# Reading a nanobody interface with an excinuclease ABC subunit C domain

The target is a bacterial excinuclease ABC, C subunit domain protein.

Target sequence: METSESRGPCSLYILYSEEADRYYAGISRDPYRRLAFHNSMERGFTSRYRPWKLLYVKEYPSRIEAQRAEKKVKSWKSRKMTEKVIKGELSV

Starting nanobody, numbered sequentially along the chain: QLQLVESGGGLVQAGGSMRLSCAASGSIIGYVIGWHRQAPGKQRELVAAITIGGTLYDDSVKGRFTISRDNTKNTVYLQMNSLKVEDTAVYYCARKPVKPRDRKGYWGQGTQVTVSS

The two are predicted to dock like this:
């Protein structure tokens, strides 16, 4: 039912690809490793937008809280709103 | 153009501590600042980053290294405790662009950290 992987801190991260001129928001319990994965040579379709630059990371006490923040950021569908989060002008 | 100057490196015994500084000639507010390192024969790797929302660390340094900044001095620090021989590397400071059209990232020249057993 509940696993140890569903407990403990989880982070929201926001990456930017210069190649695609696009932001990517995701969550991970290990955002460092996730950043390396996005930039590694072992990947599918997203590899064509390398390199991904880390612009924002925030740790939440749980995956559920990180997930709510991720959904909020994605729901805006707005570069300006994403940029406000990155700059600290908008909290998530 | 922005200049980044690393300092504080040198020789230290295993188990010791050292603080690296990265002084920027311009504002660091709102930018992502990272410390990277490159050991001999290895690729440069991100060690720690500081963003407005928080900090990020490589697993091998978590609990031992702390990145921080002083916005009034335009300086970023890497406090390194419980140093290990495998932490030996040239450490680089980098300021990453935050705006999509600002493609210019800035790197310092690096500072050598040598940990002896």
């Amino acid at each position: 039912m509940e696993t140890s992987e569903s407990r403990g801190p989880c982070s929201l991260y926001i990456l930017y690809s210069e190649e695609a001129d696009r932001y990517y928001a995701g969550i991970s319990r290990d955002p460092y490793r996730r950043l390396a994965f996005h930039n590694s040579m072992e990947r599918g379709f997203t590899s064509r937008y390398r390199p991904w630059k880390l612009l924002y990371v925030k740790e939440y006490p749980s995956r559920i809280e990180a997930q709510r923040a991720e959904k909020k950021v994605k729901s805006w569908k707005s570069r300006k709103m994403t940029e406000k989060v990155i700059k600290g002008e908008l909290s998530v | 153009q922005l200049q980044l100057v690393e300092s504080g490196g040198g020789l230290v015994q295993a188990g010791g501590s050292m603080r690296l500084s990265c002084a920027a000639s311009g504002s660091i507010i709102g930018y992502v600042i990272g410390w990277h390192r490159q050991a001999p024969g290895k690729q440069r790797e991100l060690v720690a980053a500081i963003t407005i929302g928080g900090t990020l660390y490589d697993d091998s340094v978590k609990g031992r290294f702390t990145i921080s900044r002083d916005n009034t001095k335009n300086t970023v620090y890497l406090q390194m405790n419980s140093l290990k021989v495998e932490d030996t590397a040239v450490y680089y400071c980098a300021r990453k662009p935050v705006k999509p059209r600002d493609r210019k990232g800035y790197w310092g020249q690096g500072t050598q950290v040598t940990v002896s057993s």

All structures and binding outcomes here are model predictions, and experiments might show something different.

## The CDR2 and CDR1 surface

Step 1. What happens when L56→S puts a small polar side chain in the binder's CDR2?

Result: The variant comes out far behind the starting design in the prediction. L56 rests against the target's P31, Y32 and L54, whereas with serine the model finds no reliable binding position. This patch probably needs more nonpolar bulk than serine offers. The start remains the baseline, the best design so far.

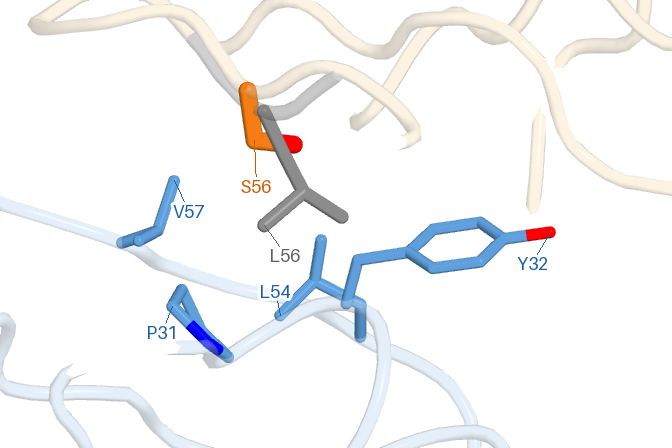
L56→S overlaid on the earlier pose, with the old side chain gray, the new one orange and target residues P31, Y32, L54 and V57 blue. These views use one predicted model apiece and draw its polar contacts as dashes; the text goes by what most predictions agree on, which may be fewer bonds.

Step 2. How does V32→W, in CDR1, fare?

Result: It falls far behind in the prediction and is dropped. Valine touches the target's L55, but the tryptophan variant cannot be placed with confidence. Its large rings may not fit against the target's strand.

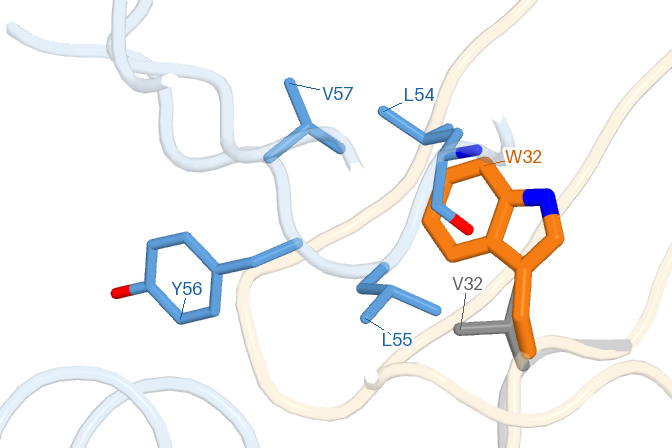
V32→W overlaid on the earlier pose, beside target residues L54, L55, Y56 and V57.

## Charged positions in CDR3 and CDR2

Step 3. What does K99→I do in CDR3?

Result: This mutation comes out ahead in the prediction and enters the baseline. Lysine has no lasting contact, while isoleucine lies against the target's E83 and K87, and the binder's V98 now reaches target I86. Long charged side chains have nonpolar stems, which isoleucine can plausibly cover without bringing a positive charge near K87.

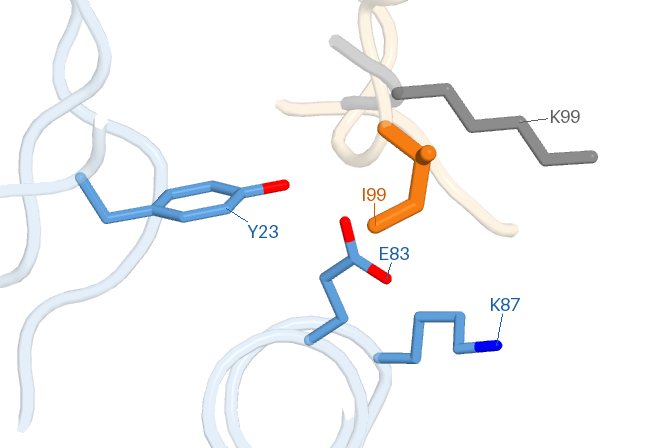
K99→I with target residues Y23, E83 and K87.

Step 4. What follows from reversing a CDR2 charge with D58→R?

Result: The prediction puts it ahead, and R58 is carried forward. Both residues touch and hydrogen-bond to the target's Y32, so the contacts do not explain the gain. One possibility is electrostatic: the binder's neighbouring D59 sits near target D30, and arginine may ease the local excess of negative charge.

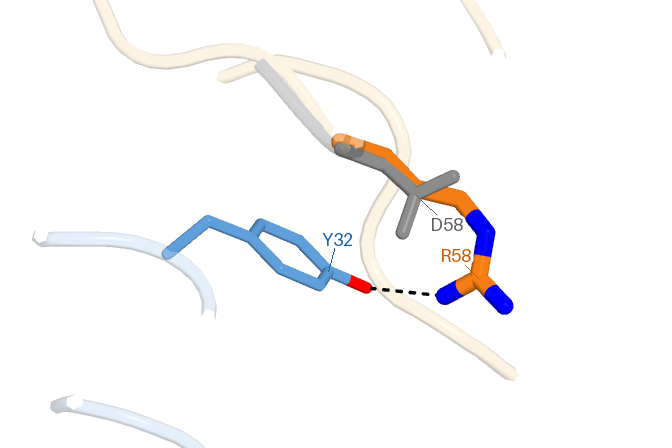
D58→R with target residue Y32.

## Loops along the target's strand and helices

Step 5. How do G30→D/L56→I, in CDR1 and CDR2, compare with the baseline?

Result: The pair comes out about level in the prediction and is not kept. Binder position 30 has no stable contact either way. I56 retains leucine's target partners, P31, Y32 and L54, and adds V57, suggesting that the patch accepts another aliphatic side chain of the same size.

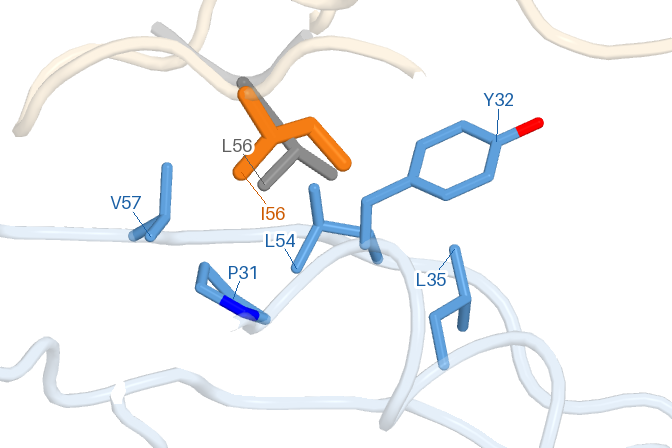
L56→I with target residues P31, Y32, L35, L54 and V57.

Step 6. What if I52→N makes CDR2 more polar?

Result: Predicted binding is about unchanged, so I52 stays. Isoleucine leans on the target's Y56 and G88. Asparagine instead touches K87 and G88 and hydrogen-bonds to the backbone of I86 and K87, while binder T51 loses target L54. The new polar bonds may roughly repay the lost packing.

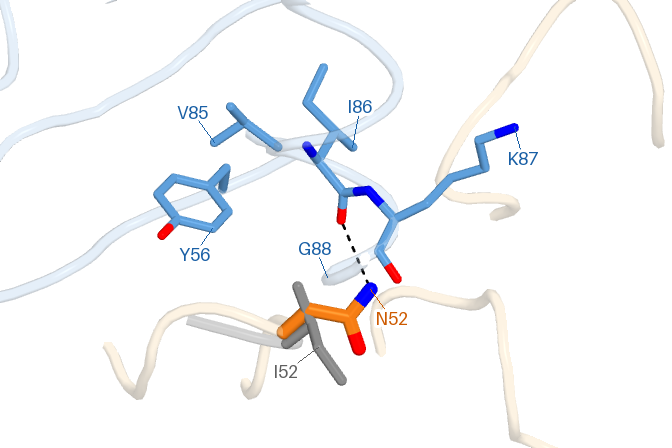
I52→N with target residues Y56, I86, K87 and G88.

Step 7. Where do the CDR3 mutations V98→L/G105→D leave the design?

Result: They come out ahead in the prediction, and both join the baseline. The longer L98 keeps target I86 and also reaches K87. D105 forms a salt bridge with target K53 where glycine had no steady partner, although it also approaches the negatively charged E18.

Elsewhere, the binder gives up the L46 backbone hydrogen bond to target Y32, the I52 contact with target Y56 and the R101 salt bridge to target E83. The new interactions seem to outweigh these losses, but neither mutation can be credited alone.

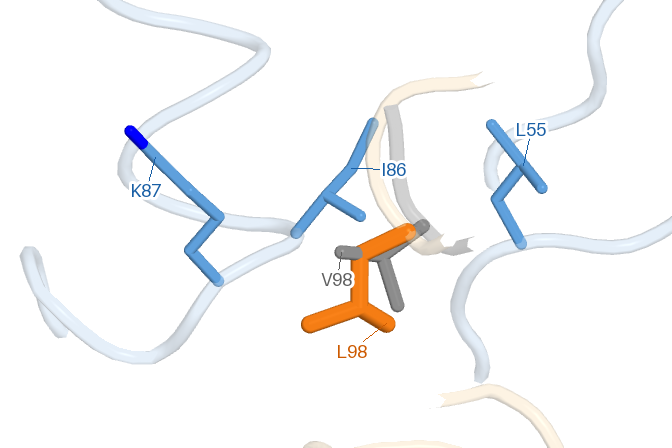
V98→L with target residues L55, I86 and K87.

Step 8. What is the effect of L56→I/P100→G, in CDR2 and CDR3?

Result: This combination lands behind in the prediction and is set aside. I56 touches the same target residues as the baseline's leucine, but G100 loses proline's contacts with target Y16 and L55. Added contacts from binder L46, T51 and I52 do not make up the difference. Since L56→I was part of a neutral pair in step 5, the loss of proline's ring and rigidity is the likelier cause, though it is not isolated here.

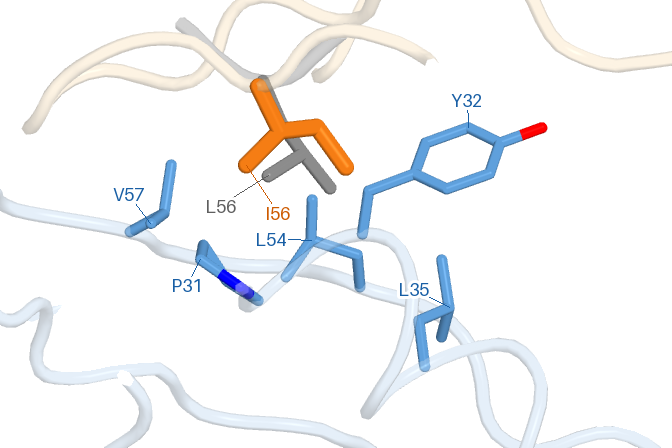
L56→I with target residues P31, Y32, L35, L54 and V57.

Step 9. How does CDR3 respond to L98→N/R101→Y?

Result: The variant comes out behind in the prediction, so the baseline stands. L98 sits against the target's I86 and K87, and R101 grazes its Y16 and R79. Neither replacement holds a contact, and binder P100 loses target L55, although binder L46 and I52 gain contacts. Losing nonpolar cover on the helix is a plausible cost, but either mutation could contribute.

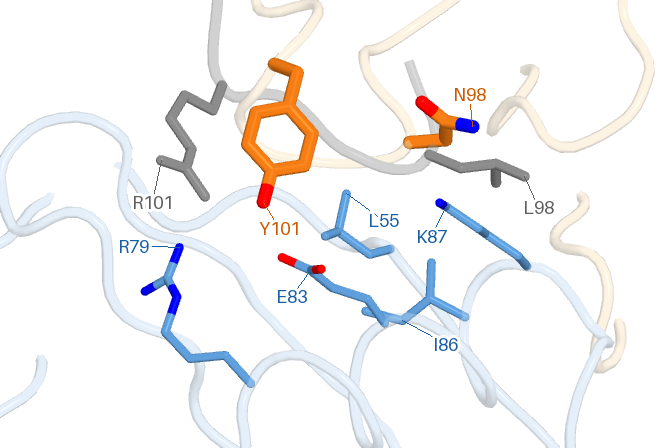
L98→N/R101→Y with target residues L55, R79, E83, I86 and K87.

Step 10. What does I52→N do in CDR2 now that the baseline includes L98 and D105?

Result: It again finishes about level in the prediction and is not adopted. Isoleucine here touches target K87, while asparagine adds G88 and hydrogen bonds to the I86 and K87 backbone. CDR3 contacts also shift: binder P97 gains target K53 and I99 trades target K87 for Y16, while L98 and P100 lose target I86 and Y16 respectively. Gains and losses appear to cancel.

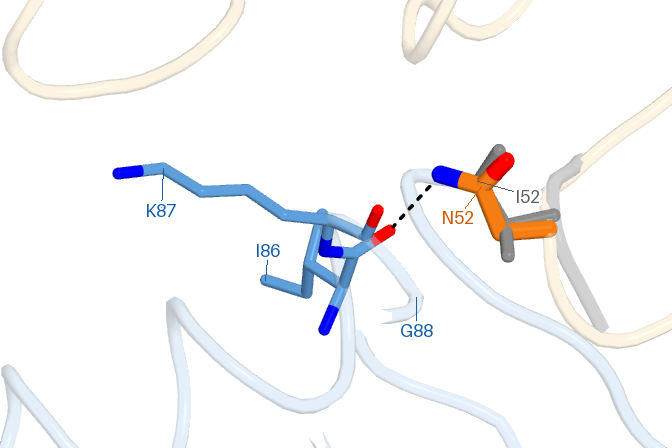
I52→N with target residues I86, K87 and G88.

## Around the target's Y32 and K87

Step 11. What happens when R58→D returns aspartate to CDR2?

Result: The prediction places it far behind, and R58 stays. Aspartate still touches and hydrogen-bonds to target Y32. Binder T51 loses target L54 and I99 loses target E83, while binder L46 and I52 gain contacts. These shifts do not clearly explain so large a drop, but its direction agrees with step 4 and the proposed cost of negative charge here.

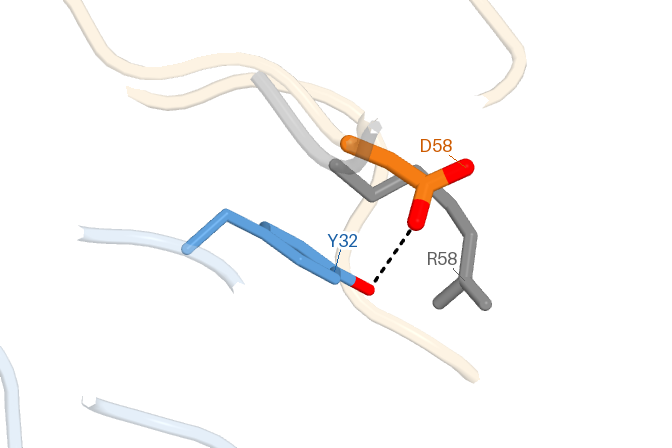
R58→D with target residue Y32.

Step 12. And when I99→K returns lysine to CDR3?

Result: Lysine comes out behind in the prediction and is not kept. Isoleucine's contacts with target E83 and K87 give way to a positive charge near K87, and binder L98 loses its hold on target I86 and K87. Repulsion may be pushing this part of the loop off the helix.

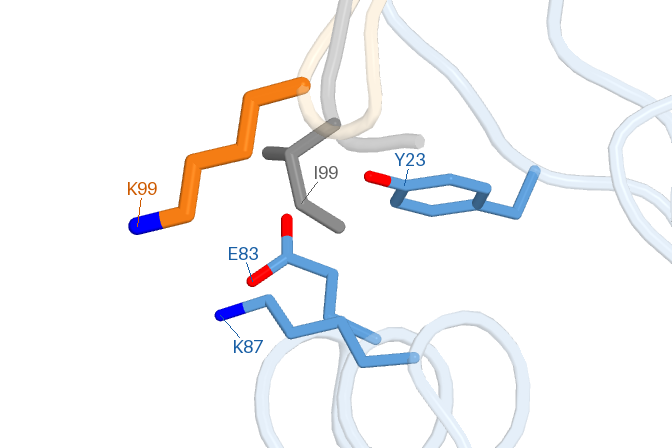
I99→K with target residues Y23, E83 and K87.

Step 13. What does an aromatic ring do in CDR2, through I52→Y?

Result: The two designs are roughly tied in the prediction, leaving the baseline as it is. Tyrosine keeps target K87 and adds G88, and binder R101 gains a salt bridge to target D21. Position 52 seems tolerant of varied chemistry, and extra contacts need not improve predicted binding.

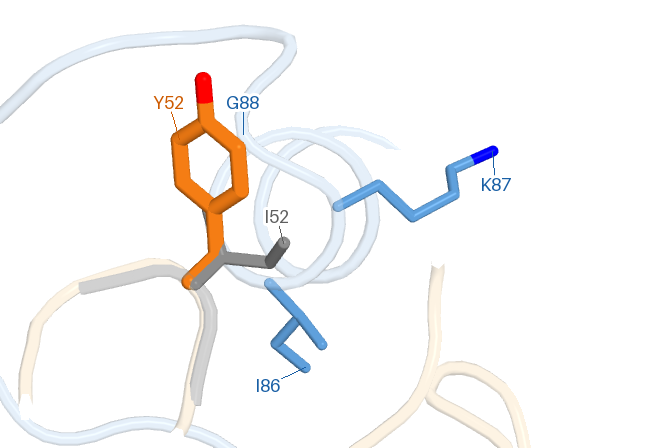
I52→Y with target residues I86, K87 and G88.

## The CDR2 turn

Step 14. What comes of adding a side chain with G53→Q?

Result: The variant ends up far behind in the prediction and is discarded. Glycine only brushes the target's Y56, V57 and K58. Glutamine presses against Y56 and K58, and although contacts appear elsewhere, binder L56 loses target V57. The baseline's adjacent G54 makes a backbone hydrogen bond with V57, so glycine at 53 may allow a shape or close approach that glutamine hinders.

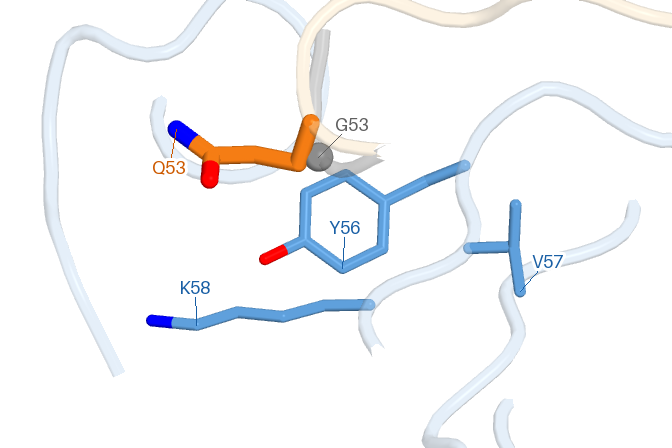
G53→Q with target residues Y56, V57 and K58.

Step 15. How do G53→P/L56→F fare in the same loop?

Result: Together they come out far behind in the prediction, and neither is retained. The baseline has G53 skimming the target's strand and L56 seated on target P31, Y32, L54 and V57, but the variant has no dependable modelled placement. Proline may distort the turn, phenylalanine may crowd the patch, or both.

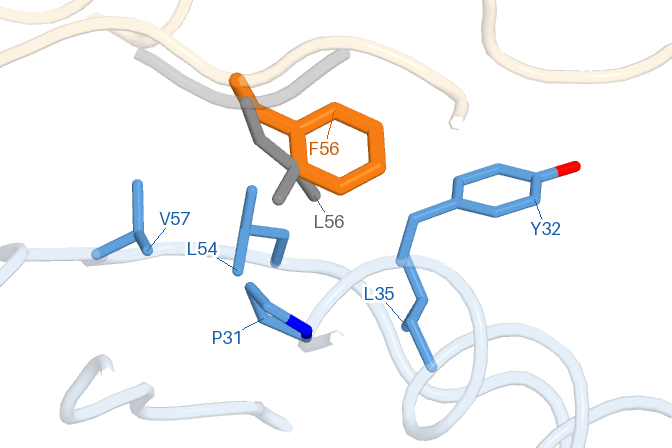
L56→F overlaid on the earlier pose, beside target residues P31, Y32, L35, L54 and V57.

## The middle of CDR3

Step 16. What difference does I99→L make?

Result: Leucine trails the baseline in the prediction, so I99 remains. It fails to keep isoleucine's contacts with target E83 and K87, and binder L98 loses target I86, though there are gains elsewhere, including binder P100 with target Y23. Leucine and isoleucine are equal in size, so branching probably matters as well as nonpolar character.

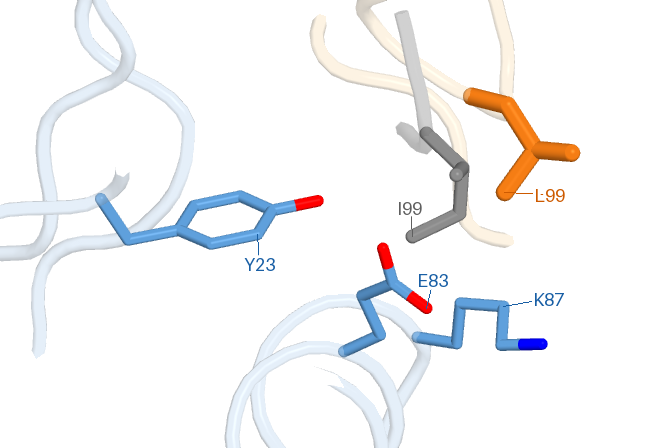
I99→L with target residues Y23, E83 and K87.

Step 17. What if P100→M exchanges a ring for a long nonpolar chain?

Result: Methionine comes out behind in the prediction, and proline stays. The contact with target Y16 survives, but target L55 is exchanged for R79, and binder L98 loses target I86. In keeping with step 8, proline's rigidity may help position the loop.

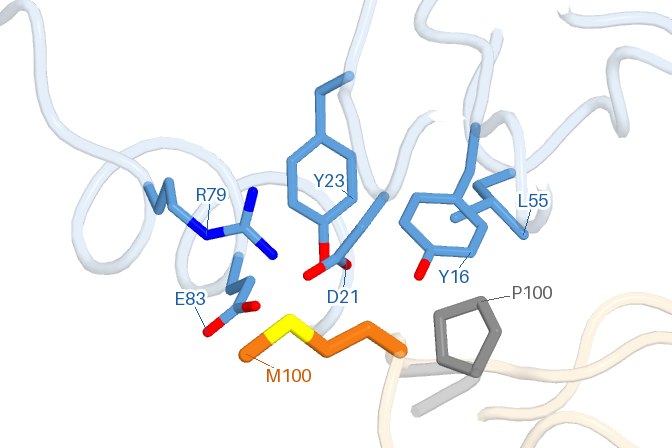
P100→M with target residues Y16, Y23, L55 and R79.

Step 18. How does the charge reversal R101→E turn out?

Result: It falls behind in the prediction and is left out. Arginine lightly touches target Y16 and R79, whereas glutamate has no persistent partner. Binder L98 loses target K87 and P100 loses target L55, despite gains at binder L46 and I52. R101 pairs with target E83 or D21 in some other variants, so these acidic residues may repel glutamate.

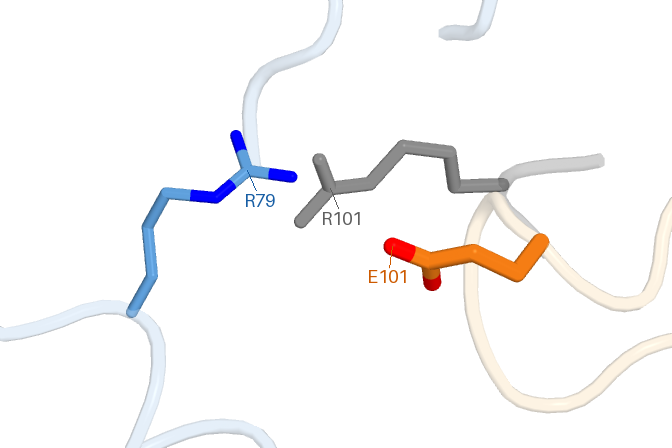
R101→E with target residue R79.

## The whole interface

The best design overall is the one from step 7. It carries D58→R/V98→L/K99→I/G105→D and comes out far ahead of the start in the prediction, with a confidently modelled interface.

Final sequence: QLQLVESGGGLVQAGGSMRLSCAASGSIIGYVIGWHRQAPGKQRELVAAITIGGTLYRDSVKGRFTISRDNTKNTVYLQMNSLKVEDTAVYYCARKPLIPRDRKDYWGQGTQVTVSS

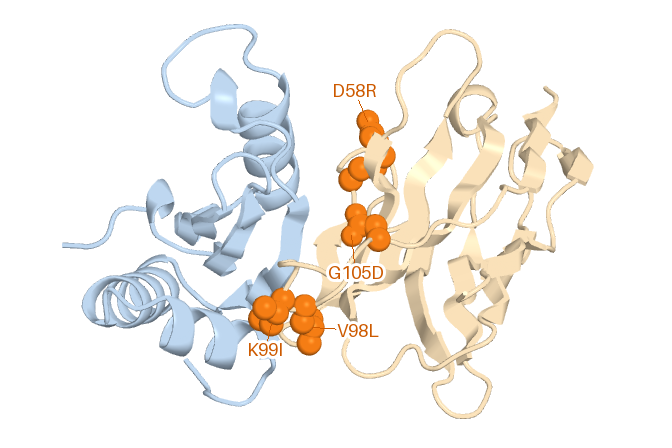
The final complex, with the target pale blue, the binder pale orange and the side chains that differ from the start shown as orange spheres.

The predictions favor a binder whose CDR2 lies close along the target's strand, with T51 and G54 hydrogen-bonded to the backbone of target V57. Around this core they favor a compact valine at binder position 32, glycine at 53 and leucine, or probably isoleucine, at 56. Arginine is preferred to aspartate at 58, beside target Y32. Position 52 accepts isoleucine, asparagine or tyrosine.

In CDR3, they favor isoleucine at 99 against target E83 and K87, proline at 100 against target Y16 and L55, and the combination of a nonpolar L98 on the target's helix with an acidic D105 near its K53.

The predictions argue against tryptophan at binder position 32, glutamine at 53, serine at 56, negative charge at 58 or 101, lysine or leucine at 99, and a flexible replacement for proline at 100.